Scientist: The target is a DUF4123 domain-containing protein from Pseudomonas: MTSNAITPQQWLAKTPLRPGEHLYAVISSTSTAQPLAAWRQHESQPAVPLWANTPYADWLPVMPWLLSLTGTEAFLNWAAHTDAQDWGWLAISSAPPELIAEHLRGLTQVFTAPDDAVFFRFWDGRYFLTVLQQLGETTSDILPVFDRFWVNGQPVVVGQGANRPAQAFPWWQVPEDLLCALVEQDSSSVIDNLMCLLKETAPLLYNATAESVLRQKVESYLATTGSALNFDHARFTAYLQQEIGQ
The starting nanobody, numbered sequentially, is: QVQLQESGGGLVQAGGSLKLSCTASGLTGEVPQMGWFRQIARKKREFVASILLYSGRTNYLDSVKGRFIISRDDAKNTLYLQMNSLKPEDTAVYYCAARVVEEYGGFFRIYNYWGQGTQVTVSS

Modelled complex:
Amino acid sequence: MTSNAITPQQWLAKTPLRPGEHLYAVISSTSTAQPLAAWRQHESQPAVPLWANTPYADWLPVMPWLLSLTGTEAFLNWAAHTDAQDWGWLAISSAPPELIAEHLRGLTQVFTAPDDAVFFRFWDGRYFLTVLQQLGETTSDILPVFDRFWVNGQPVVVGQGANRPAQAFPWWQVPEDLLCALVEQDSSSVIDNLMCLLKETAPLLYNATAESVLRQKVESYLATTGSALNFDHARFTAYLQQEIGQ
Amino acid sequence: QVQLQESGGGLVQAGGSLKLSCTASGLTGEVPQMGWFRQIARKKREFVASILLYSGRTNYLDSVKGRFIISRDDAKNTLYLQMNSLKPEDTAVYYCAARVVEEYGGFFRIYNYWGQGTQVTVSS
């Protein structure tokens, strides 16, 4: 919780729409807050299913959606009062809606390691806020269609880029430091457990470098493998031996 | 480790009914979809039925529509296939399948898991 959180209405009052700008939401289908249902109770305009025209078009119940919010106070009130942080986010753009959808669609899968593409929850404000904060003005390199965002109470201005064509997923290689930041926010207790495991089972390796350096290498391992569930002790140990020069 | 175990197969006369069960264990992520596939000897597995676990929406192979009913007991992690008005051409090994989503750091992967299969034989 921060004392700097503002409502969508306060955000829009501070940064009013300019001519040609429109307000959008990118929302989750799987959030327990049910943002699509909340929007449909008050609106009749069509929502854009973001995985349409992809191999995942049949995944309607789980795909993210793009909403056009021009003149829609009811949804903004809902967003202001929800406690959920995974429902989606708001953004302002002067780009054509089809181009917006194409660029968002281009983030469906990303690379976390060479030739290792995974799905990315770009619609989830818990992670997307971290992306915006780490990339800052370079956000337009991966998503040029939005000028500014409201994510879980936090306004972020990144500056809209040129209306260039979208790239088909996967294309974006997630920078290693961003990947580590995302893993850290979800998995600090998993990292602690792995550090303890190393201390017990490979103390020479554990003590070969500073604890903070070792921790960063463990974070990098988790970020590139994504696999606390398929943990292989020998592979993990070999990785660290290589990284530390053993 | 995810394991899917089918049961309820067997021999039945044409026009009869069987209810297949699939019990899942070791599930470590969300399961957005489960389904049944079947394999007639020396042919590729074919889709039979699926259920989306978020919405309950079902899809069926055209030739079984109206005869087969897929359902799930969320509390027991058990998938069912009620097979009615069985025909000799329904004879196959029936496989349970699950799509499992594993999430980490705002990323996720989709894994497909299969059971060992259960034989259904429909005599004329």
All structures and binding outcomes here are computed rather than measured.

The first candidate carries Q33K, S55V and F107N. What do those binder residues touch?

Colleague: Gln33 grazes target Trp59, Ser55 grazes target Pro61, and Phe107 in CDR3 nestles against target Val110, Val118, Phe120, Leu179 and Leu182, among others. Computed binding goes down sharply, leaving no reliable pose. Putting polar asparagine on that hydrophobic patch is a likely cause, though the swaps aren't separated.

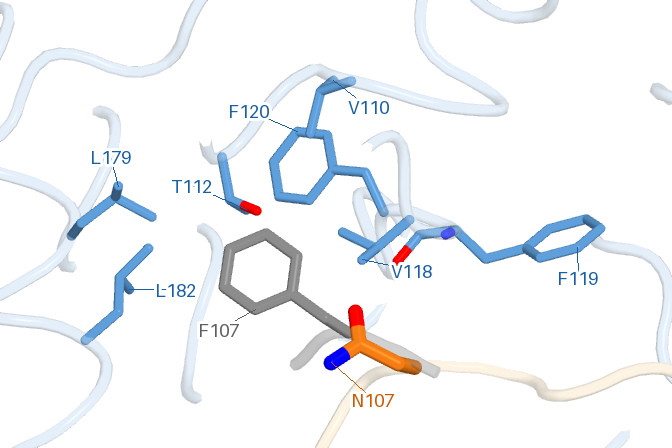
F107N near target Val110, Val118, Phe120 and Leu182, with the old side chain gray, the new one orange and target residues blue. Here and below, any dashes link polar atoms that lie close in one sampled model; the description keeps to bonds found in a majority of the models.

Scientist: What about R109H, also in CDR3?

Colleague: Arg109 forms a salt bridge with target Asp116 and leans on Val118. Computed binding goes down. Histidine only brushes Val118 and, being shorter and mostly neutral, probably cannot replace the charge pairing.

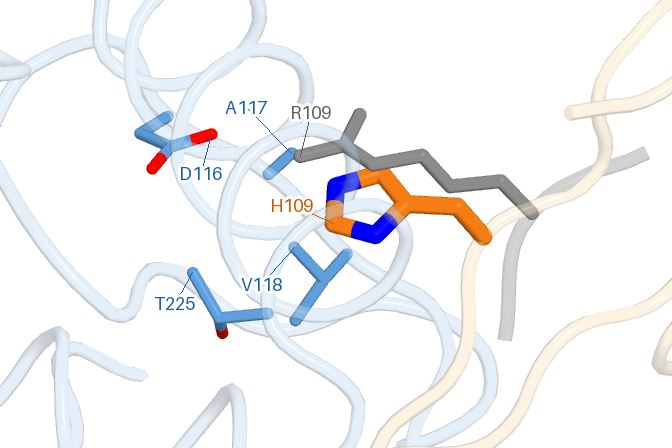
R109H beside target Asp116, Ala117 and Val118.

Scientist: And S55N alone?

Colleague: Ser55, in CDR2, has just that faint contact with target Pro61. Computed binding holds steady. Asparagine finds no lasting partner, suggesting this position contributes little.

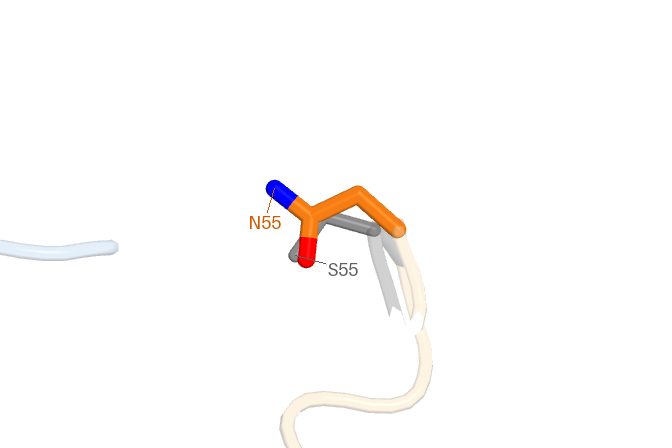
S55N, with the old binder overlaid on the new pose and no target residue near enough to draw.

Scientist: How do T28L, Y104L and F108V fare together?

Colleague: Thr28 in CDR1 skims target Leu229. In CDR3, Tyr104 rests on target Val183, Ser187 and Leu222, hydrogen-bonding to Ser187, while Phe108 lies against target Phe119, Arg121 and Trp123. Computed binding is essentially unchanged. The pose shifts, but Leu104 still reaches Val183 and Ser187, and Val108 keeps the position's backbone hydrogen bond to Phe119. Smaller hydrophobic residues seem tolerable in this combination.

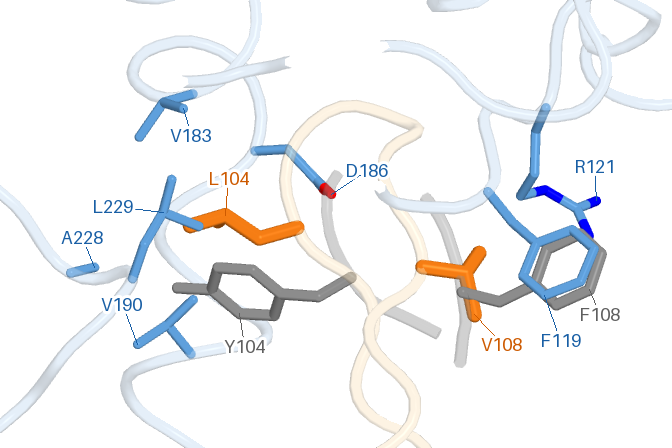
Y104L and F108V with target Phe119, Arg121, Val183 and Asp186.

Scientist: Suppose S55N comes with Y104S and I110P.

Colleague: Ser55 and Tyr104 sit as before, and Ile110 in CDR3 touches target Trp59 and Phe119. Computed binding goes down. In a shifted pose, Ser104 scarcely meets the target and Pro110 retains only Phe119. Lost packing may be responsible, particularly the tyrosine's.

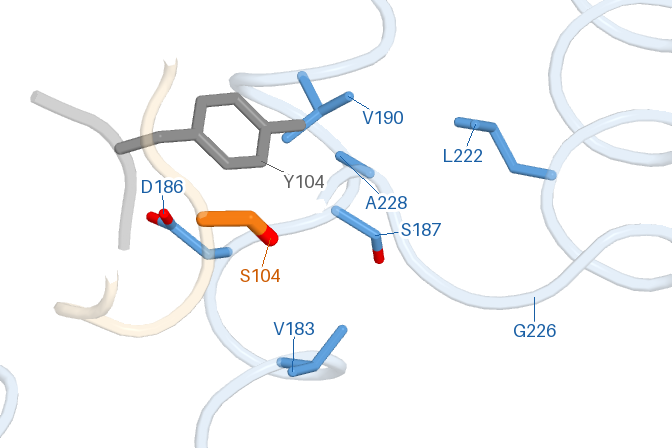
Y104S near target Val183, Ser187 and Leu222.

Scientist: What happens with P32L, S55N and E103P?

Colleague: Pro32 in CDR1 rests on target Trp59, Ser55 is peripheral, and Glu103 in CDR3 makes a salt bridge with target Arg121. Computed binding goes up, so all three swaps enter the running best. The salt bridge disappears, but Leu32 spans Trp59 and Val62, and the pose moves to settle binder Tyr54 against target Leu60 and Pro61. Better hydrophobic coverage may explain the gain, though no single swap can take credit.

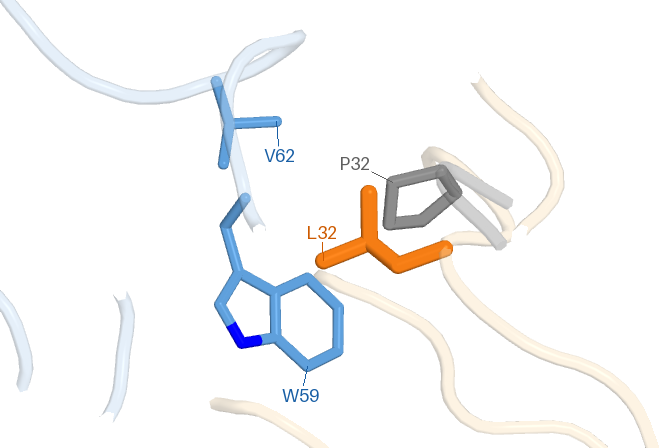
P32L against target Trp59 and Val62.

Scientist: From that design, what do L32K, G105D and R109Y do?

Colleague: Leu32 covers target Trp59 and Val62, Gly105 in CDR3 lies loosely near target Asp186, and Arg109 pairs with target Asp116. Computed binding goes down steeply, and no dependable pose emerges. Each swap is suspect: lysine brings charge to a hydrophobic surface, aspartate approaches another acid, and tyrosine cannot form the salt bridge.

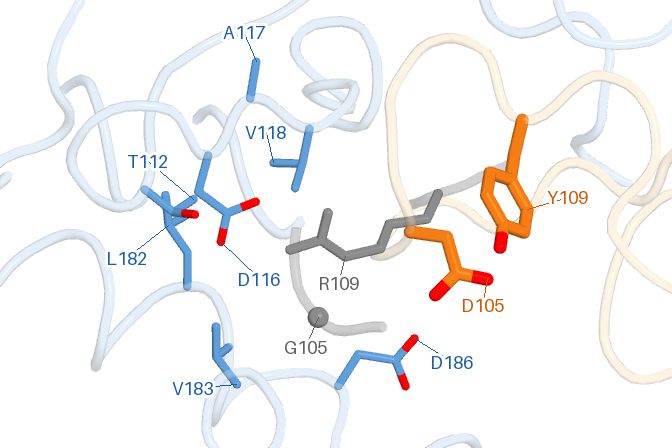
R109Y and G105D, overlaid on the earlier design's pose, near target Asp116, Val118 and Asp186.

Scientist: And Y104S by itself?

Colleague: In the running best, Tyr104 only brushes target Val118. Computed binding goes down a long way, with no trustworthy pose. So light a contact doesn't explain that; perhaps a bulky residue helps shape CDR3.

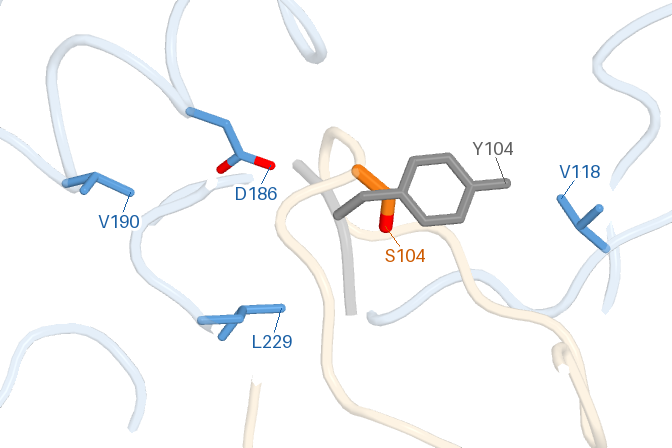
Y104S with target Val118, Asp186 and Val190.

Scientist: Take Y54S, G105I and G106A.

Colleague: Tyr54 in CDR2 lies across target Asp58, Leu60 and Pro61. Gly105 has only faint contacts, and Gly106 hydrogen-bonds backbone to backbone with target Arg121. Here computed binding goes down. The pose shifts, with Ile105 meeting target Asp186 and Ala106 meeting Tyr127, but Ser54 hardly reaches Pro61. Losing the aromatic ring may outweigh those additions.

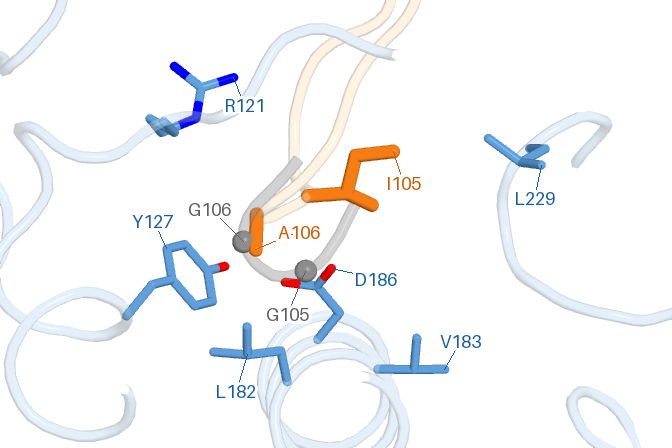
G106A and G105I among target Arg121, Tyr127, Leu182 and Asp186.

Scientist: What about Y104I?

Colleague: It replaces the same tyrosine that skims target Val118. Computed binding stays about level, although isoleucine makes no persistent contact. Taken with serine and leucine, this suggests that hydrophobic bulk matters more here than the ring itself.

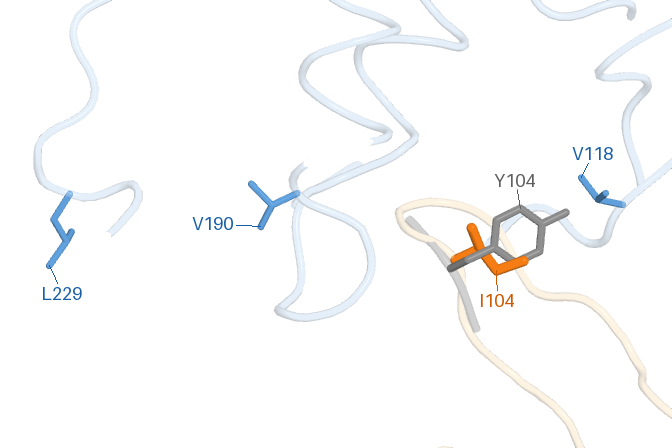
Y104I near target Val118, Val190 and Leu229.

Scientist: And G106Y?

Colleague: Gly106 offers its backbone hydrogen bond to target Arg121. With tyrosine, computed binding goes down. That bond survives, and the ring reaches target Phe120, Tyr127, Val131 and Leu182, so the contacts don't account for the drop. The side chain may be too large to fit without strain.

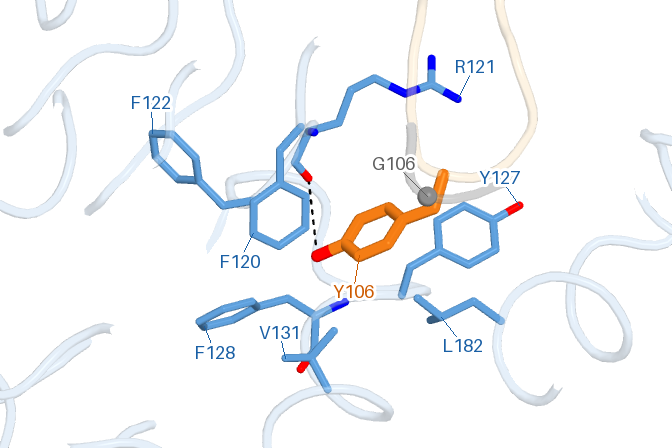
G106Y among target Phe120, Arg121, Tyr127, Val131 and Leu182.

Scientist: How about Y54V, G106D and F108A?

Colleague: Tyr54 covers target Asp58, Leu60 and Pro61, Gly106 bonds to target Arg121, and Phe108 touches target Trp51, Phe119, Arg121 and Trp123. Computed binding goes down heavily, without a credible pose. Removing two aromatic rings could do that, as could placing an acid in largely hydrophobic surroundings near target Asp186.

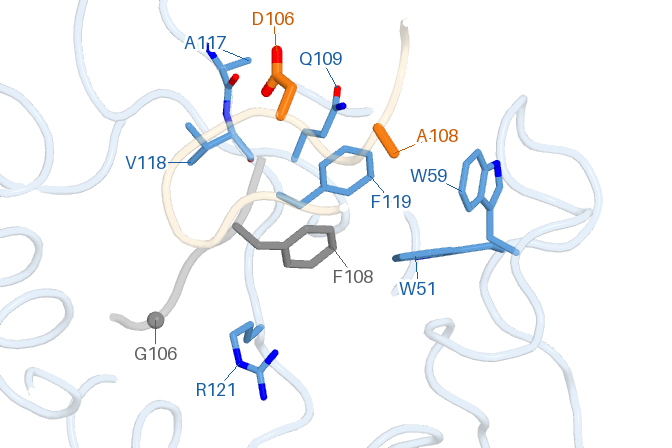
G106D and F108A, overlaid on the earlier design's pose, near target Trp51, Phe119 and Arg121.

Scientist: What comes of R99L, G106V and I110P?

Colleague: In CDR3, Arg99 leans on target Trp59, Gly106 has its backbone bond, and Ile110 touches target Phe119. Computed binding goes up substantially, making this the running best. Leu99 and Pro110 keep those partners, and binder Gln33 and Leu52 now press on Trp59 too. Val106 preserves the Arg121 bond, fits against target Phe120, Tyr127 and Leu182, and adds a backbone hydrogen bond to Asp186. Valine plausibly fills a pocket that tyrosine overfills, while leucine may suit Trp59, but their shares are unknown.

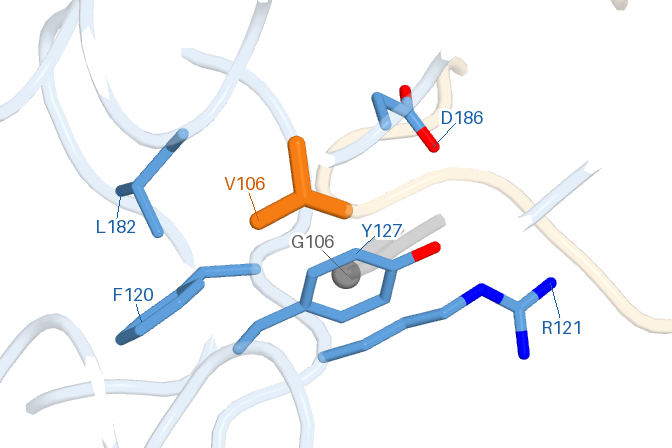
G106V with target Phe120, Arg121, Tyr127, Leu182 and Asp186.

Scientist: And G105R on top of that?

Colleague: Gly105 now makes backbone hydrogen bonds to target Arg121, Tyr127 and Asp186. Computed binding goes up, and the swap joins the running best. Arginine keeps the Arg121 bond, lies along target Val190 and forms a salt bridge with Asp186, while binder Tyr104 picks up a backbone bond to Tyr127. Complementing the acid is the likely benefit.

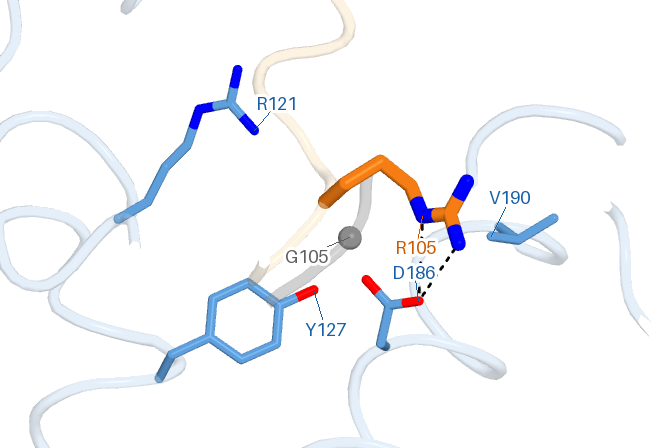
G105R beside target Arg121, Tyr127, Asp186 and Val190.

Scientist: Which design comes out best overall?

Colleague: The one carrying P32L, S55N, R99L, E103P, G105R, G106V and I110P. Its computed binding is far above the start's, and its interface is confidently predicted: QVQLQESGGGLVQAGGSLKLSCTASGLTGEVLQMGWFRQIARKKREFVASILLYNGRTNYLDSVKGRFIISRDDAKNTLYLQMNSLKPEDTAVYYCAALVVEPYRVFFRPYNYWGQGTQVTVSS

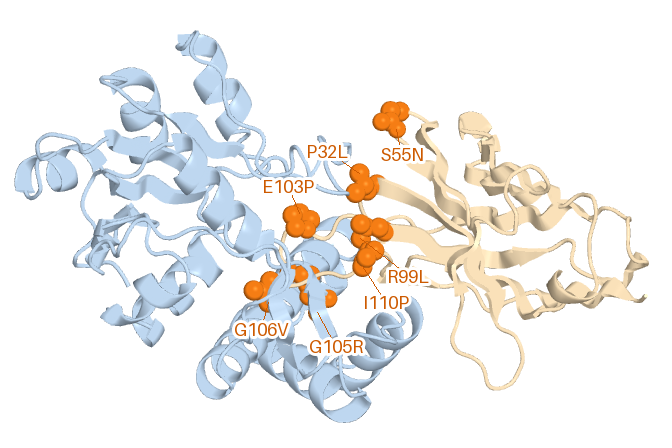
The final complex, with the target pale blue, the binder pale orange and side chains that differ from the start as orange spheres.

Scientist: So what does this target want from a binder?

Colleague: The predictions favor a CDR3 whose backbone bonds to target Phe119 and Arg121, with a compact hydrophobe such as valine at binder position 106 and phenylalanine at 107 on the neighboring hydrophobic patch. They favor arginines at 105 and 109, facing target Asp186 and Asp116, and bulky nonpolar character at 104. Position 108 appears to tolerate valine as well as phenylalanine. Around target Trp59 and Pro61, the best design uses leucines at 32 and 99 and tyrosine at 54, though none is tested alone.

The predictions argue against serine at 104, tyrosine at 106 and histidine at 109. On weaker evidence from combined swaps, they also disfavor acids at 105 or 106, lysine at 32, a polar residue at 107, and stripping the ring from 54.